The target is an AlpA-family transcriptional regulator from Betaproteobacteria, or possibly one domain of it. Its binding site spans helices and loops, mixing positively charged arginines with nonpolar side chains.

Target sequence: MSKGIFIPATLPLTGKSRWSTIQKYSPVSRETFRKLSLKGRAPRPERMGIRCTYYDNQELHRWLKDPANYQSN

Starting binder, a 93-residue minibinder: NNEEERRRKIEEIKRLIREALEKIEEVPAEEVKKVIDDLLVGVYLYAKDDDDLMAVVYDLQDLLDEKGLSPEEYREKARKVLEKSLKQLDEMQ

Predicted complex (target, then binder):
Amino acid sequence: MSKGIFIPATLPLTGKSRWSTIQKYSPVSRETFRKLSLKGRAPRPERMGIRCTYYDNQELHRWLKDPANYQSN
Amino acid sequence: NNEEERRRKIEEIKRLIREALEKIEEVPAEEVKKVIDDLLVGVYLYAKDDDDLMAVVYDLQDLLDEKGLSPEEYREKARKVLEKSLKQLDEMQ
């Protein structure tokens, strides 16, 4: 396999992910994702101190499955 | 007032970014990431309660998380990110 990271490239089903992982699957840019998240149309950010922002993987899966109809709780 | 305070925050963030732009061209490439880390801490203090200003914080966080670049490639990317952030801030005013 010429790209060994493809095996771990599947978005995890649990836990949380940073944008560096999400961008591999995201149909939208970082800025569009930020704006959608503010509107409740993409998963909410979880800030873990100053340096790290994470997103819940279950919410990411819900969003990726049907981005047009996603609503955050 | 709150709008005047927001404009002041934007100007302070822009000043910090301009200073970082100068520093990343002056320091050895291997030290650029430290300049970006220091910048993030400073920017966060002004941006933390403003959803639009947090866009800059997120871009800096992503830059610090960047992998697989040589030090000189990192400097080039850092320059582009900081220039983008200045443009975004100009558009907020």

The site includes W19, S20, R30, R34 and L38 in the target's helices, and R18, R47, I50, R51, C52 and T53 in its loops. The binder meets it with helix 2, helix 3 and the loop between them. Every structure and binding effect here is computed, and none is measured.

Each trial mutates the reference, meaning the best design so far. Mutated positions always belong to the binder.

## Trial 1: position 52

Does D to H at position 52 strengthen binding?

Result: No, predicted binding gets weaker. Binder D52, in helix 3, forms a salt bridge with target R34. Histidine cannot supply that negative charge, which may be why the variant has no reliable pose.

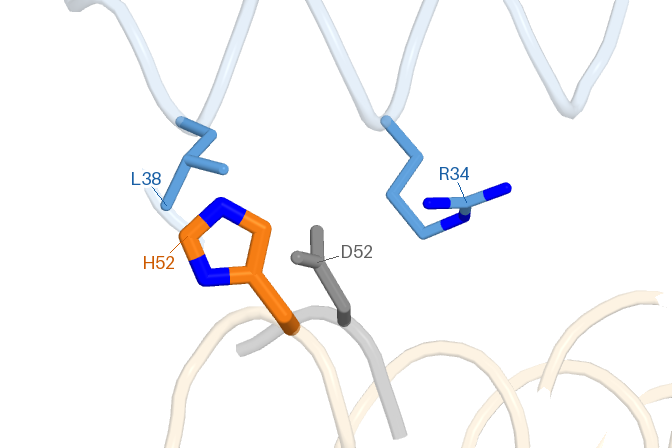
D to H at position 52 beside target R34 and L38, with the old side chain gray, the new one orange and target residues blue. Here and below, any dashes link polar atoms that lie close in one sampled model; only those that persist from model to model count as bonds in the text.

## Trial 2: position 54

Is the variant with M to W at position 54 worse at binding than the reference?

Result: No, it is predicted to be better, and becomes the reference. Both side chains rest against target R47 from helix 3, but tryptophan's broad ring plausibly suits arginine's flat, charged end better. Binder D51 also gains a salt bridge with R47, while binder Q61 and D65 lose their packing against target C52 and R18, respectively.

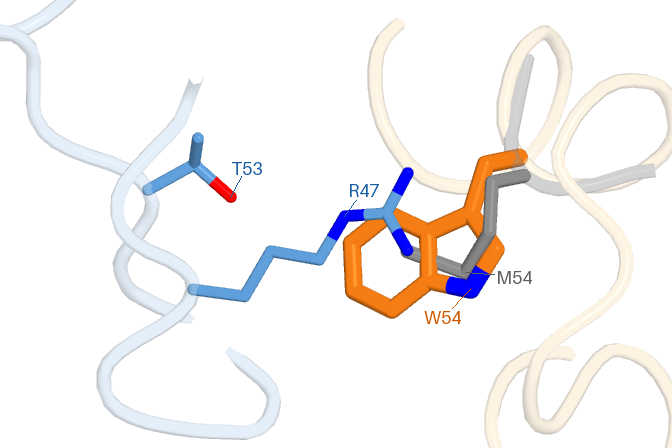
M to W at position 54, with target R47 and T53.

## Trial 3: positions 54 and 88

How would you describe the impact of W to M at position 54 with Q to E at position 88?

Result: Strongly negative, the prediction says. Methionine still touches target R47, but the D51 salt bridge and a hydrogen bond from binder Y58 to that arginine disappear. Binder Q61 regains target C52, and position 88, in helix 4, loses its faint contact with target E31. Removing tryptophan probably contributes, though E88 may too.

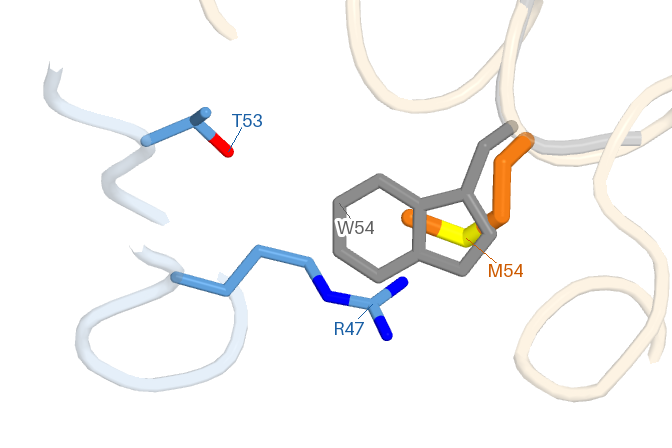
W to M at position 54, with target R47 and T53.

## Trial 4: position 51

Does D to L at position 51 strengthen binding?

Result: No, predicted binding stays about the same, so aspartate remains. This loop residue hydrogen-bonds through its backbone to target R34, touches L38 and pairs with R47. Leucine instead lies against target R44 and P45 in a shifted pose. Binder D52 and A55 lose R34, W54 moves from R47 to L38, and binder D49 takes over the R47 salt bridge. Gains and losses seem to cancel.

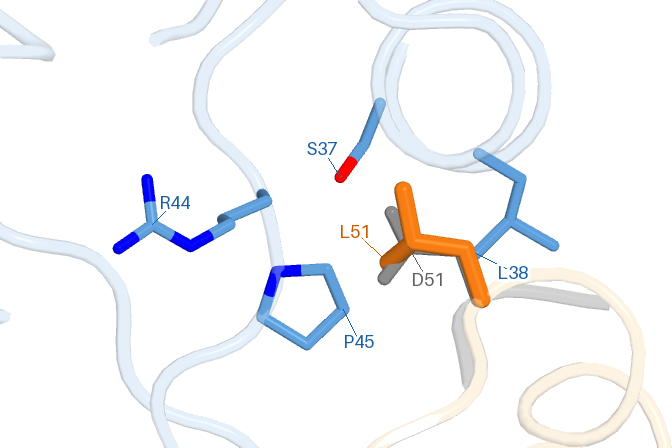
D to L at position 51, with the old binder overlaid on the new pose, near target L38, R44 and P45.

## Trial 5: position 61

Is the variant with Q to S at position 61 a worse binder than the reference?

Result: Yes, it is predicted to be far worse. From helix 3, binder Q61 hydrogen-bonds to target T53 and the backbone of I50, and leans on R51. Serine is probably too short to reach them, and the model cannot place the variant with confidence.

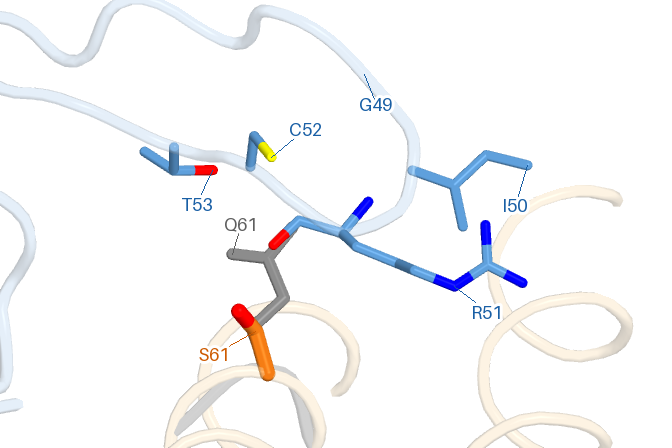
Q to S at position 61, with target I50, R51 and T53.

## Trial 6: positions 52 and 54

What is the impact of D to E at position 52 with W to M at position 54?

Result: Strongly negative in the model, with no dependable pose. Glutamate keeps the charge that pairs with target R34 but adds length, while methionine removes the ring beside R47. Since tryptophan is lost too, glutamate's own effect is unknown.

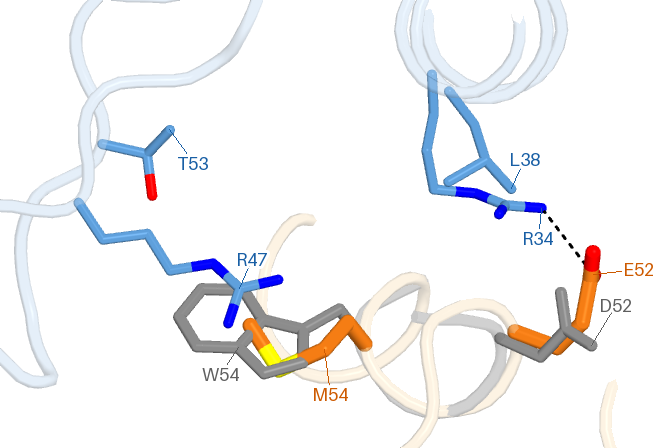
D to E at position 52 and W to M at position 54, with target R34 and R47.

## Trial 7: positions 41 and 44

Does V to F at position 41, with Y to H at position 44, strengthen binding?

Result: No, predicted binding gets much weaker, and the pose is uncertain. In helix 2, binder V41 grazes target I50 and R51, while Y44 sits against I50. Phenylalanine may crowd this loop, or the smaller, more polar histidine may cover I50 poorly.

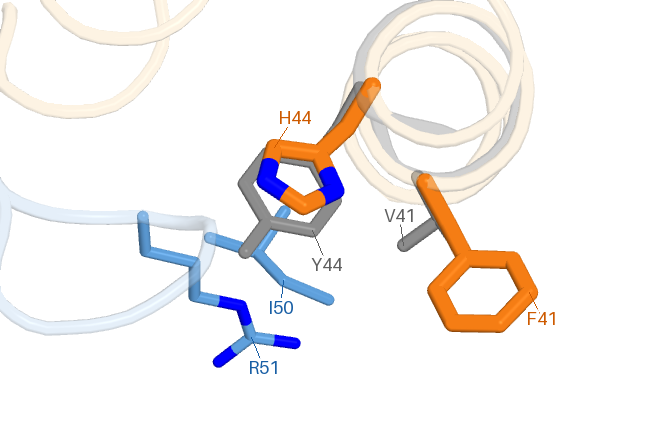
V to F at position 41 and Y to H at position 44, with target I50 and R51.

## Trial 8: position 37

Is the variant with D to E at position 37 worse at binding than the reference?

Result: Yes, far worse by prediction. Binder D37, in helix 2, makes a salt bridge with target R51. Glutamate keeps the charge, yet no convincing pose emerges, suggesting that the acid's reach matters.

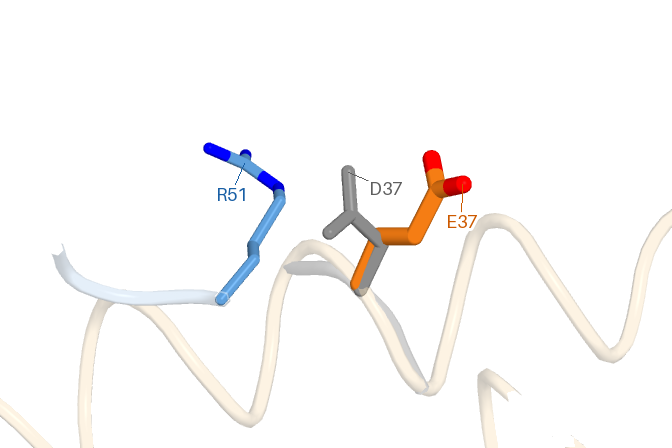
D to E at position 37, with target R51.

## Trial 9: position 37

How would you describe the impact of D to N at position 37?

Result: Strongly negative, by the calculation, and the binder's placement is unclear. Asparagine has aspartate's size but no charge to pair with target R51. Taken with glutamate, this suggests that the position needs both short length and negative charge.

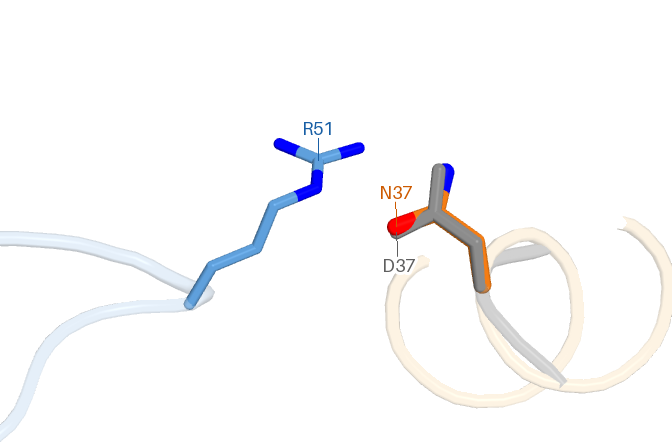
D to N at position 37, with target R51.

## Trial 10: position 52

Does D to F at position 52 strengthen binding?

Result: No, predicted binding gets much weaker, with no trustworthy pose. A bulky nonpolar ring replaces the acid paired with target R34. As with histidine, losing that salt bridge is a likely cause.

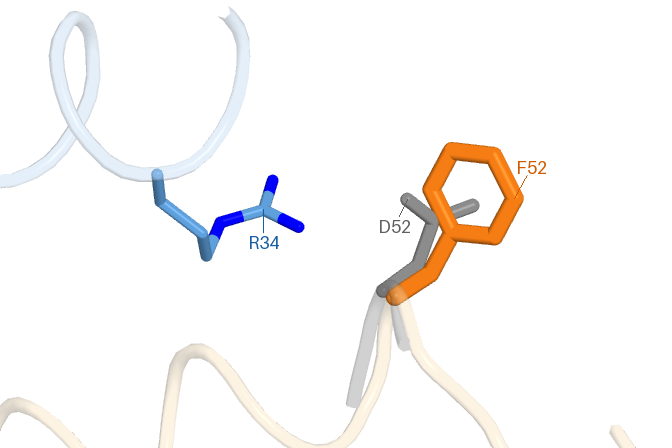
D to F at position 52, with target R34.

## Trial 11: positions 62 and 65

Is the variant with D to M at position 62 and D to L at position 65 a worse binder than the reference?

Result: Yes, it is expected to be far worse, and its pose is unresolved. In helix 3, binder D62 touches target W19 and pairs with R30, while D65 pairs with R18 and hydrogen-bonds to S20. Nonpolar side chains cannot make these polar links, though either mutation could dominate the loss.

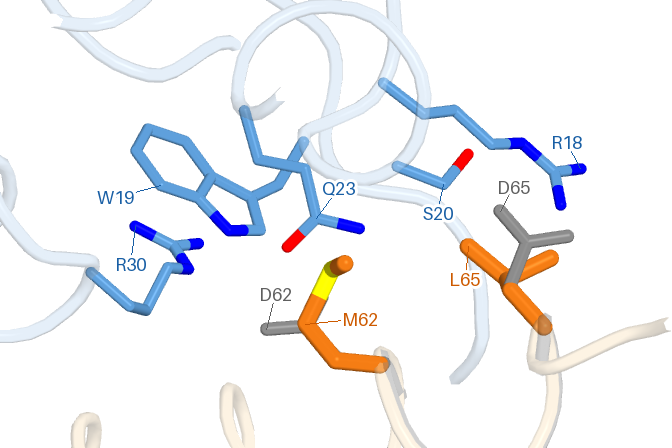
D to M at position 62 and D to L at position 65, with target R18, W19, S20 and R30.

## Trial 12: position 61

What is the impact of Q to F at position 61?

Result: Strongly negative in the prediction, without a credible pose. Phenylalanine is much larger than serine but cannot hydrogen-bond to target T53 or the I50 backbone. The position appears to need both reach and polarity.

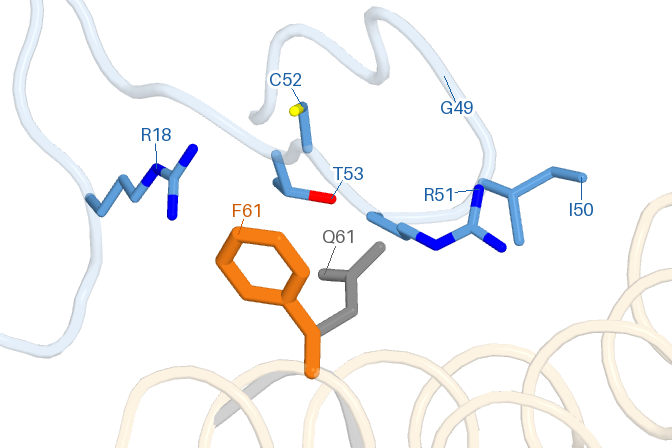
Q to F at position 61, with target I50, R51 and T53.

## Trial 13: position 51

Does D to E at position 51 strengthen binding?

Result: Yes, it strengthens predicted binding, and this variant becomes the reference. The backbone hydrogen bond to target R34, the contact with L38 and the salt bridge with R47 all persist. The longer acid may reach R47 more comfortably, but unchanged contacts cannot establish that.

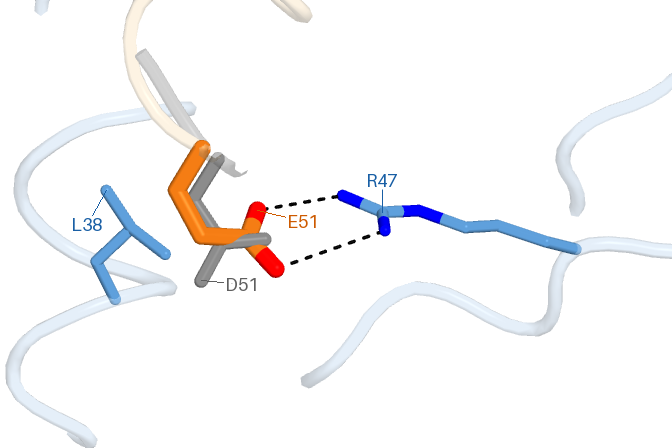
D to E at position 51, with target L38 and R47.

## Trial 14: position 88

Is the variant with Q to M at position 88 worse at binding than the reference?

Result: No, it is predicted to be equivalent, and glutamine stays. Binder Q88 only brushes target E31, and methionine makes no lasting contact, so little seems to be at stake.

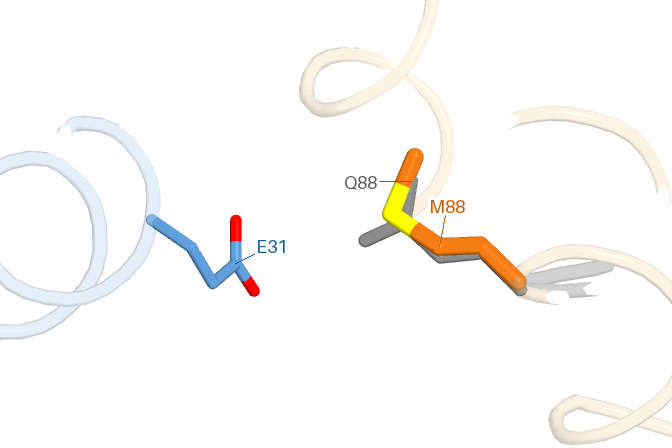
Q to M at position 88, with target E31.

## Trial 15: positions 32 and 45

How would you describe the impact of V to A at position 32 with L to K at position 45?

Result: Positive, the model predicts, and both mutations enter the reference. Neither helix 2 position holds a steady contact with the target, before or after. Contacts do not explain the gain, and neither mutation can be credited alone.

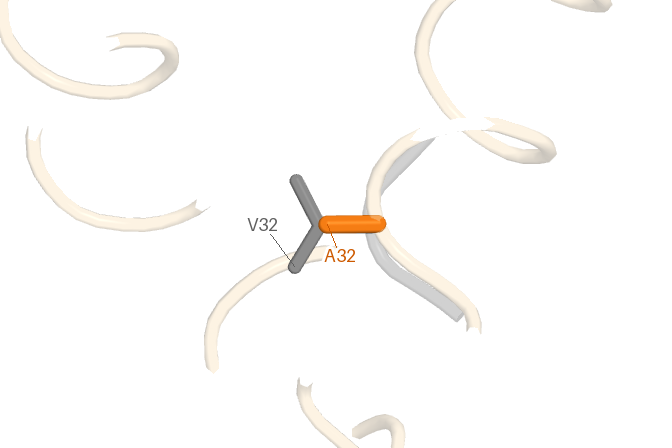
V to A at position 32, with no target residue close enough to draw.

## Trial 16: position 16

Does L to F at position 16 strengthen binding?

Result: No, computed binding stays about the same, so leucine remains. Neither side chain engages the target from helix 1, which fits the lack of effect.

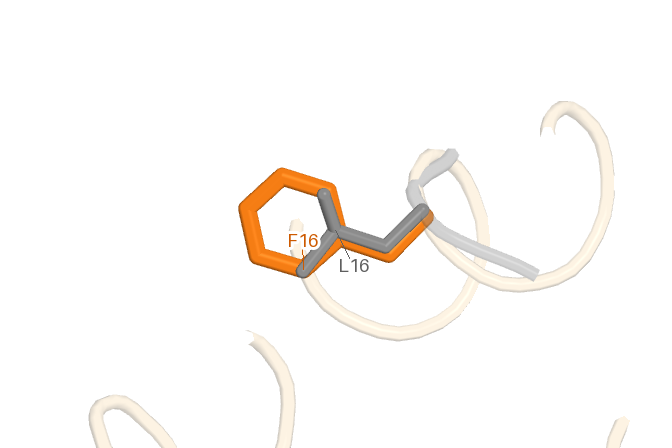
L to F at position 16, with no target residue close enough to draw.

## Trial 17: positions 51 and 62

Is the variant with E to I at position 51 and D to E at position 62 a worse binder than the reference?

Result: Yes, it is predicted to be far worse, with no reliable placement. Isoleucine removes the acid paired with target R47, and glutamate lengthens the one beside W19 and R30. Leucine's earlier tolerance at position 51 casts suspicion on E62, but neither mutation is isolated.

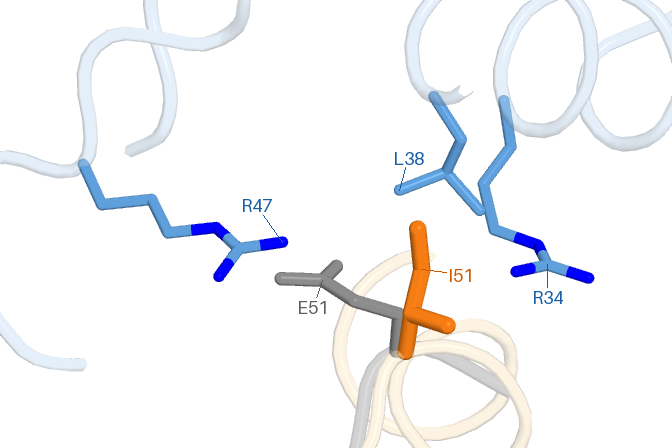
E to I at position 51, with target R34, L38 and R47.

## Trial 18: position 58

What is the impact of Y to Q at position 58?

Result: Strongly negative, as modelled. Binder Y58, in helix 3, nestles against target R30, R34 and T53 and hydrogen-bonds to R47. Glutamine engages only R34, by packing and hydrogen bonding. Binder D59 gains a salt bridge to R34, while E51 and D52 lose their bonds to it. The ring seems to organize this whole patch.

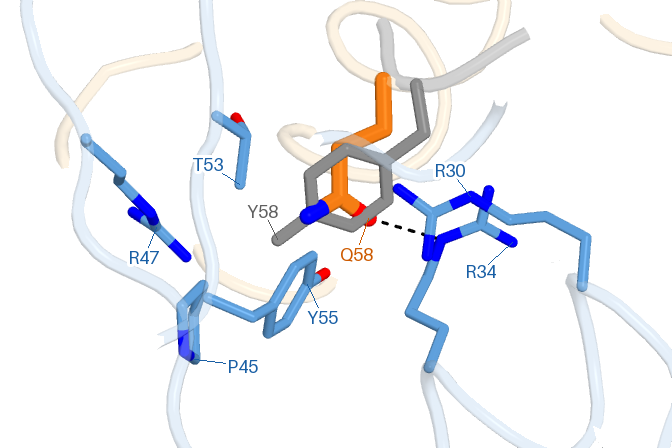
Y to Q at position 58, with target R30, R34, R47 and T53.

## Trial 19: position 59

Does D to S at position 59 strengthen binding?

Result: No, predicted binding stays about the same, and aspartate is kept. Binder D59, in helix 3, only skims target R30, and serine has no stable contact. This acid appears dispensable.

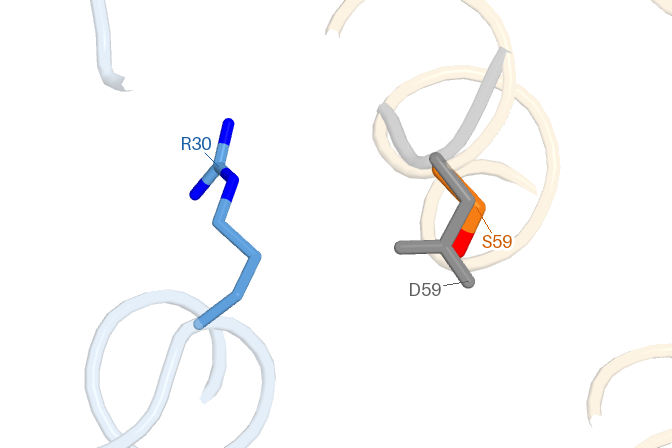
D to S at position 59, with target R30.

## What the target wants

The best design carries V to A at position 32, L to K at 45, D to E at 51 and M to W at 54. It is predicted to bind far better than the start, with a confidently modelled interface.

Final sequence: NNEEERRRKIEEIKRLIREALEKIEEVPAEEAKKVIDDLLVGVYKYAKDDEDLWAVVYDLQDLLDEKGLSPEEYREKARKVLEKSLKQLDEMQ

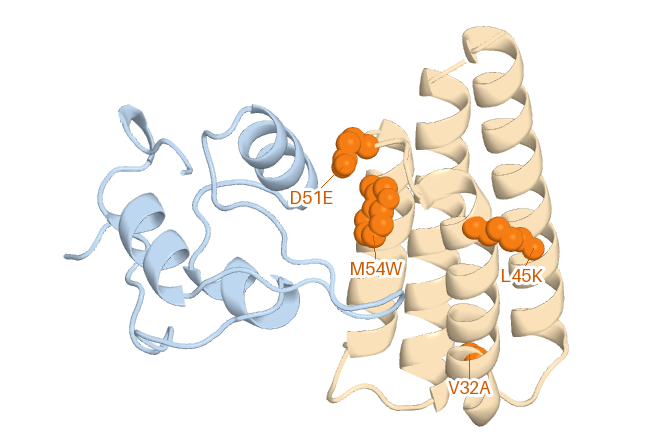
The final complex, with the target pale blue, the binder pale orange and side chains that differ from the start as orange spheres.

The predictions favor acids matched to the target's arginines: binder D37 for R51, E51 for R47 and D52 for R34, plus D62 for R30 and D65 for R18, whose separate contributions are untested. They also favor aromatic W54 against target R47, Y58 among R30, R34, R47 and T53, and a long, polar Q61 bonding to T53 and the I50 backbone. Binder L40 and Y44 cover target I50, while A55 sits against R34.

The predictions argue against lengthening or neutralizing binder D37, putting rings at position 52, replacing Q61 or Y58, or changing V41 and Y44, or D62 and D65, together as tried here. Positions 16, 59 and 88 look more forgiving, and A32 with K45 is favored as a pair, for reasons the contacts do not reveal.